The target is a Cu-Zn superoxide dismutase from Bacillales: MRKNWMICGALVLTGAALSGCFDKSQQAVPASAPQHEQHQMTAAPAADKASSEAAGTMVDIVNGKGEKIGMASLKPQDGGVRVSVSAASLSPGEHGIHFHETGKCEAPDFKTAGSHLNPASKKHGFLTPEGPHAGDLPNLIVGADGTGKAEFTTKLVTLDKGKPNSLLKAGGTALVIHDKADDYITDPAGNSGDRIACGVIKG

The starting design is an 83-residue minibinder: MKEFLAILKNLYTAVSDYDDKAFKKRIKQLKEKIPALRKLSKKDKDYLYALLKNFQDNVGLSMTEEQTKILAELIKEYEEAKK

The site is made mostly of target loops. One stretch offers the nonpolar side chains of F126, L127, P129 and P132, while P138, I141, Y184 and a strand running from E151 to T153 add more surface. Charged target residues include D78, E94 and K155. The binder meets the site with helices 1 and 3 and the loop after each.

All structures and binding outcomes here are computed, not measured. Each trial is compared with the incumbent, the best design so far.

## Trial 1: N58Y

Binder N58, on helix 3, rests against target F126 and P132. Would you keep a tyrosine here or drop it?

Result: Either way; predicted binding hardly shifts, so the incumbent stays. Y58 keeps both partners and adds target L156, but some packing is lost elsewhere.

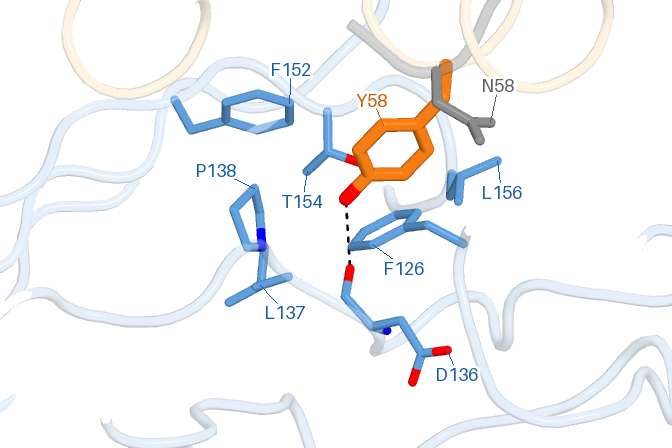
N58Y, with the old side chain gray, the new one orange, and target residues including F126 and L156 blue. Dashes in these pictures mark polar contacts in a single prediction; the description keeps to bonds found in a majority of the models.

## Trial 2: D19Y

Binder D19, in the loop after helix 1, has no lasting contact with the target. Does a tyrosine variant lose or gain affinity?

Result: Neither, by prediction. Y19 reaches target I141 and the binder shifts. Binder D17 gains a salt bridge to target R82 while binder K9 loses its own to target E94, perhaps an even trade.

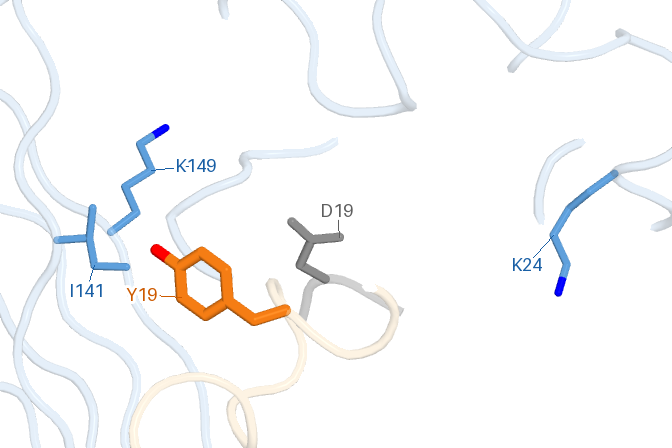
D19Y with target I141 and K149.

## Trial 3: K9R

Binder K9, on helix 1, pairs with target E94 and lies against Y184. Is the arginine variant predicted to bind more strongly?

Result: No, it appears comparable. R9 preserves both interactions and hydrogen-bonds to the backbone of target D182. The binder moves and sheds other packing, which may cancel any benefit.

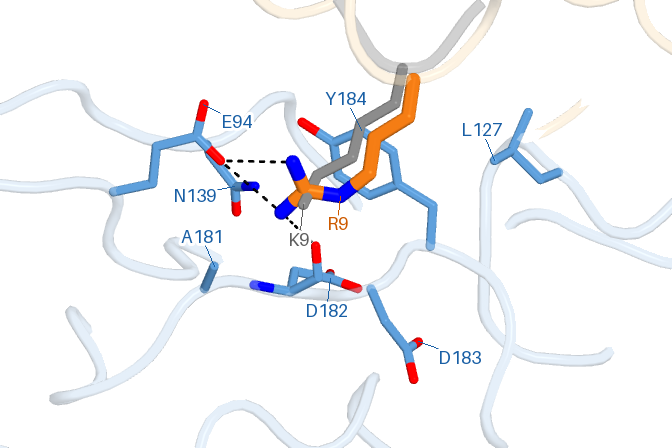
K9R with target E94, D182 and Y184.

## Trial 4: V59F

Binder V59, on helix 3, touches target F152. Which way does affinity move with phenylalanine?

Result: Sharply upward in the prediction, and V59F is carried forward. F59 contacts target F126, P138, F152, T154 and L156. The ring probably fills a hydrophobic hollow between loops and strand that valine is too short to span.

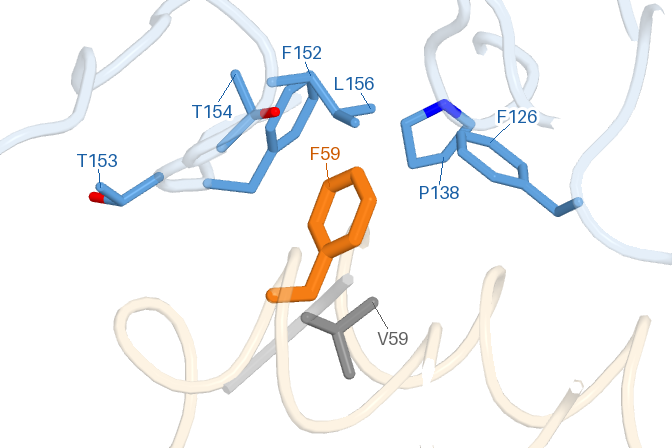
V59F with target F126, P138, F152 and L156.

## Trial 5: K9M and Y18F

Binder K9 makes its salt bridge to target E94 and touches Y184, while binder loop residue Y18 lies on target E151. Could these two swaps cost the binder some grip?

Result: Yes, the modelled grip loosens greatly. M9 touches target F126, P138 and Y184, F18 moves to target T153, and binder F59 loses target F152 and T154. Removing a charge or a hydroxyl could matter, but neither swap is tested alone.

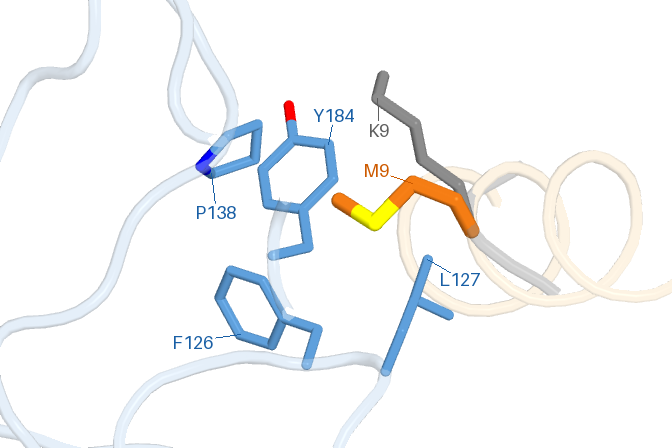
K9M with target F126, P138 and Y184, the old binder overlaid on the new pose.

## Trial 6: N54W

Binder N54, on helix 3, hydrogen-bonds to the backbone of target P129. Any binding penalty from tryptophan?

Result: Yes, a large predicted penalty. The variant cannot be placed reliably, so its contacts are unknown. A bulky ring may not fit where the small amide meets the loop.

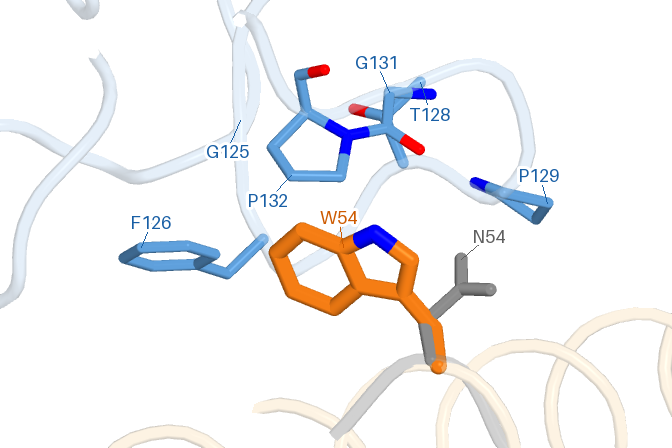
N54W overlaid on the earlier design's pose, with target F126, P129 and P132.

## Trial 7: S62N

Binder S62, in the loop after helix 3, touches target F152 and hydrogen-bonds to the T153 backbone. Would you keep asparagine or drop it?

Result: Drop it here; predicted binding suffers badly. N62 retains these contacts and adds packing against target T153, but binder N58 loses target K155 and L156, and binder T13 loses target I141. The cost may therefore be indirect.

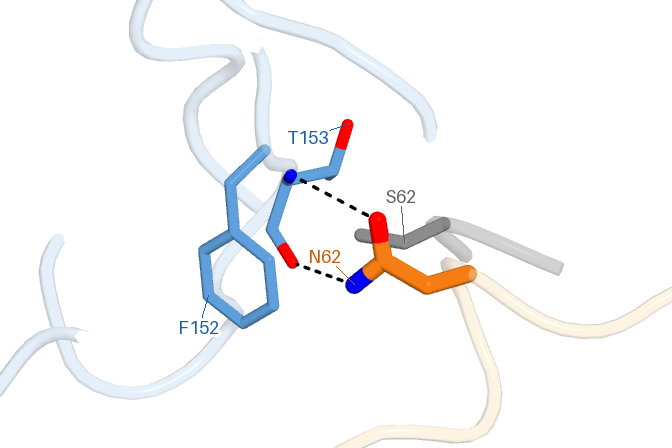
S62N with target F152 and T153.

## Trial 8: L51E

Binder L51, on helix 3, nestles against target L127, T128 and P129. Does glutamate bring a loss or a gain in affinity?

Result: A large computed loss. E51 only grazes the loop, and binder A50 parts from target P129. A carboxylate is costly to strip of water and probably suits this largely nonpolar surface poorly.

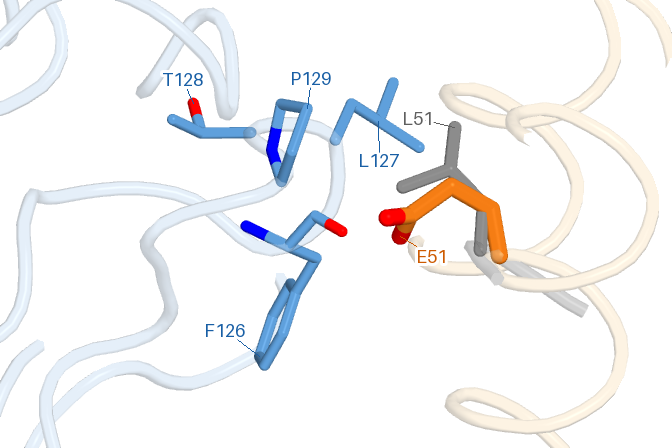
L51E with the target loop from F126 to P129.

## Trial 9: L51F

Phenylalanine replaces the same binder leucine, which touches target L127 through P129. Is this variant predicted to bind more strongly?

Result: No, it appears to bind far more weakly. No trustworthy arrangement of the complex emerges, so contacts cannot explain the loss. Hydrophobicity alone seems insufficient here.

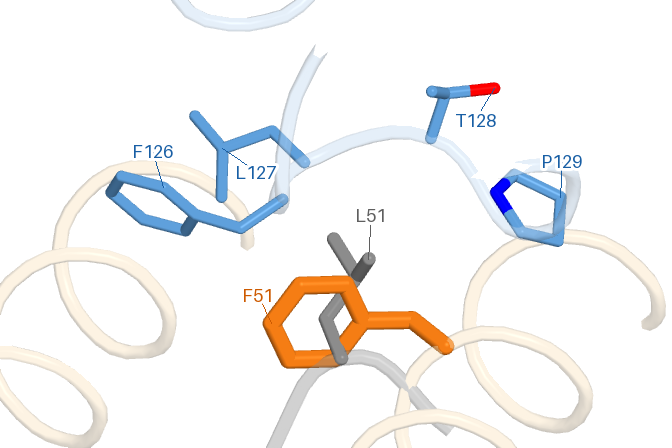
L51F with target F126, L127, T128 and P129.

## Trial 10: Y12I

Binder Y12, on helix 1, leans on target F126. In which direction does isoleucine move affinity?

Result: Upward, as modelled, and Y12I joins V59F in the incumbent. I12 touches target F126, L127, P138 and Y184, and binder D57 gains a salt bridge to target K155. The compact, branched side chain may settle among the loops more easily than tyrosine.

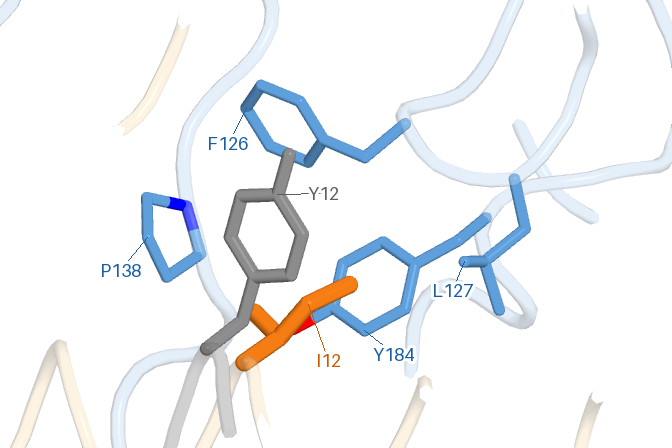
Y12I with target F126, L127, P138 and Y184.

## Trial 11: L51F

With I12 in the binder, L51 still sits against target L127, T128 and P129. Could phenylalanine cost some grip in this setting?

Result: Yes, the predicted grip is far looser. F51 keeps leucine's partners, but binder A50 and N54 lose their hold on target P129. The larger ring plausibly pushes the loop away from them.

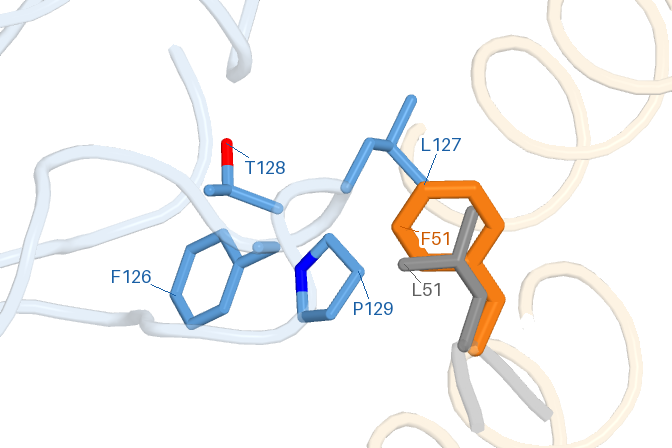
L51F beside target residues F126 through P129.

## Trial 12: L61K

Binder loop residue L61 lies across target T153 and K155. Any penalty from lysine?

Result: Yes, a computed penalty. K61 touches target D78 and T153, with no salt bridge, and binder S62 loses its hydrogen bond to the target backbone. That loss, or a positive charge near target K155, may be responsible.

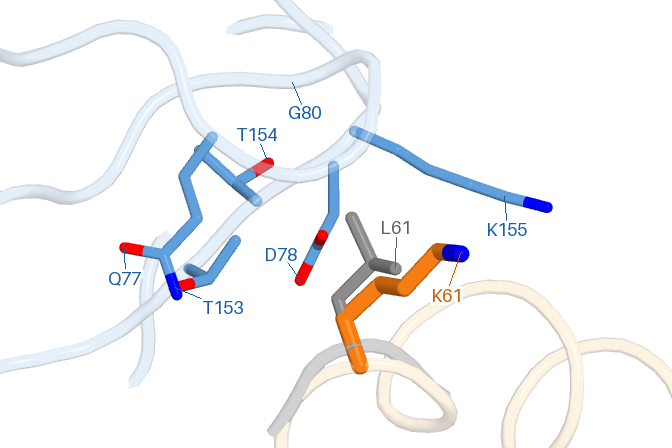
L61K with target D78, T153 and K155.

## Trial 13: L51Q

Neutral, polar glutamine replaces binder L51, which covers target L127 through P129. Would you keep this swap or drop it?

Result: Drop it; predicted binding suffers greatly. Q51 touches target L127 and P129 and hydrogen-bonds to the L127 backbone. That bond apparently cannot make up for leucine's nonpolar fit.

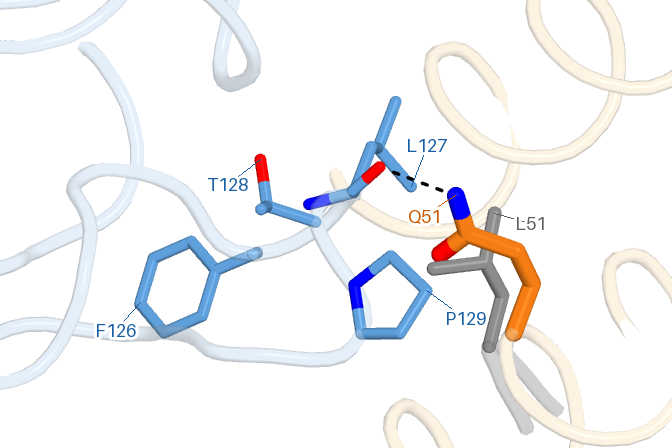
L51Q with target L127, T128 and P129.

## Trial 14: L51T and L61E

Binder L51 contacts target L127 through P129, and binder L61 contacts target T153 and K155. Does the double swap lose or gain affinity?

Result: Neither gain nor loss is predicted, and the incumbent stays. T51 reaches only target L127, while E61 keeps leucine's partners but approaches the like-charged target D78. These contacts do not explain the tie, and one swap could be masking the other.

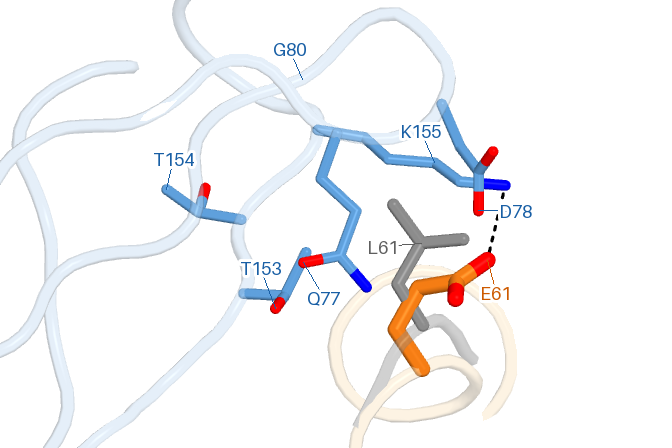
L61E with target D78, T153 and K155.

## Trial 15: Y47V

Binder Y47, on helix 3, touches target P129 and hydrogen-bonds to the L127 backbone. Is the valine variant predicted to bind more strongly?

Result: No, it looks about equal. V47 still touches target P129, suggesting that the ring and its hydrogen bond are dispensable.

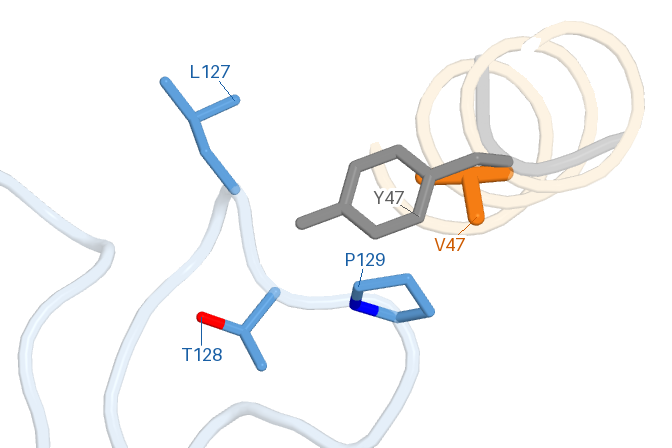
Y47V with target L127, T128 and P129.

## Trial 16: L51K

Lysine puts a positive charge where binder L51 meets target L127, T128 and P129. Which way does affinity move?

Result: Steeply downward, by computation. Like glutamine, K51 touches target L127 and P129 and bonds to the L127 backbone, while binder Y47 loses its bond there. Partly burying a charge probably costs more than the new bond returns.

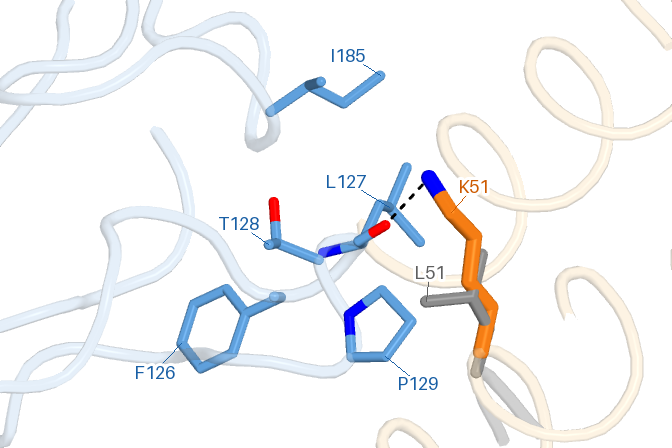
L51K with target L127, P129 and I185.

## Trial 17: D17Q and S62N

Binder D17, on helix 1, just brushes target I141. Binder S62 touches target F152 and bonds to the T153 backbone. Could this pair of swaps cost some grip?

Result: No, the predicted grip tightens, and both are carried forward. Q17 settles against target I141, and N62 adds packing on target T153 to serine's contacts. A longer, uncharged side chain may suit I141 better. However, S62N's poor showing alone comes before Y12I, so the credit cannot be assigned to either swap.

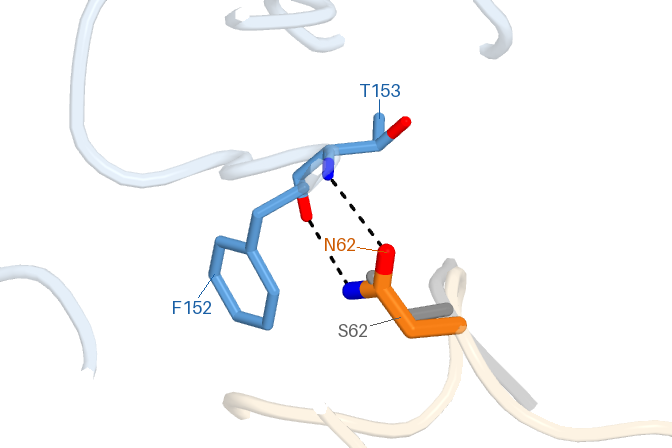
S62N beside target F152 and T153.

## The best design and what the target favors

The best design carries Y12I, D17Q, V59F and S62N: MKEFLAILKNLITAVSQYDDKAFKKRIKQLKEKIPALRKLSKKDKDYLYALLKNFQDNFGLNMTEEQTKILAELIKEYEEAKK

Its interface is modelled with confidence, and it is predicted to bind far better than the start.

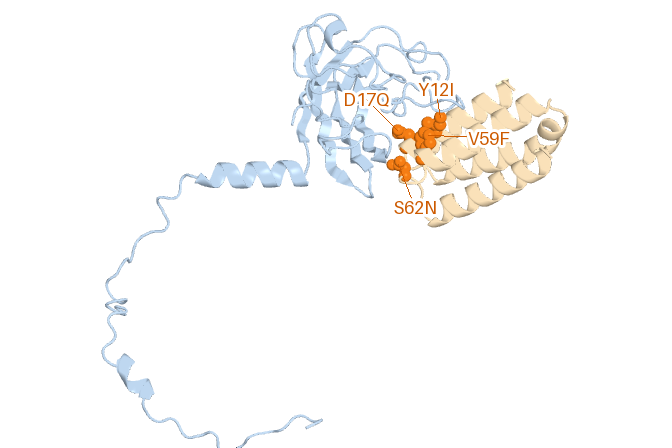
The final complex, with the target pale blue, the binder pale orange, and side chains that differ from the start as orange spheres.

The predictions favor nonpolar side chains sized to their surroundings. On the binder, that means phenylalanine at 59, between target F126, P138 and F152; compact isoleucine at 12, against target L127 and Y184; and leucine at 51, along target L127 to P129. Glutamate, glutamine, lysine and phenylalanine at 51 are all strongly disfavored, while threonine is tolerated in its only test, alongside L61E.

Around this core, the predictions favor keeping the small amide of binder N54 at the target backbone, and avoiding tryptophan at 54, lysine at 61 and the combination of K9M with Y18F. Glutamine at 17 and asparagine at 62 are favored together in a binder that has I12. Positions 9, 19, 47 and 58 accept the single swaps tried without predicted gain, so an added contact should always be weighed against what the rest of the interface gives up.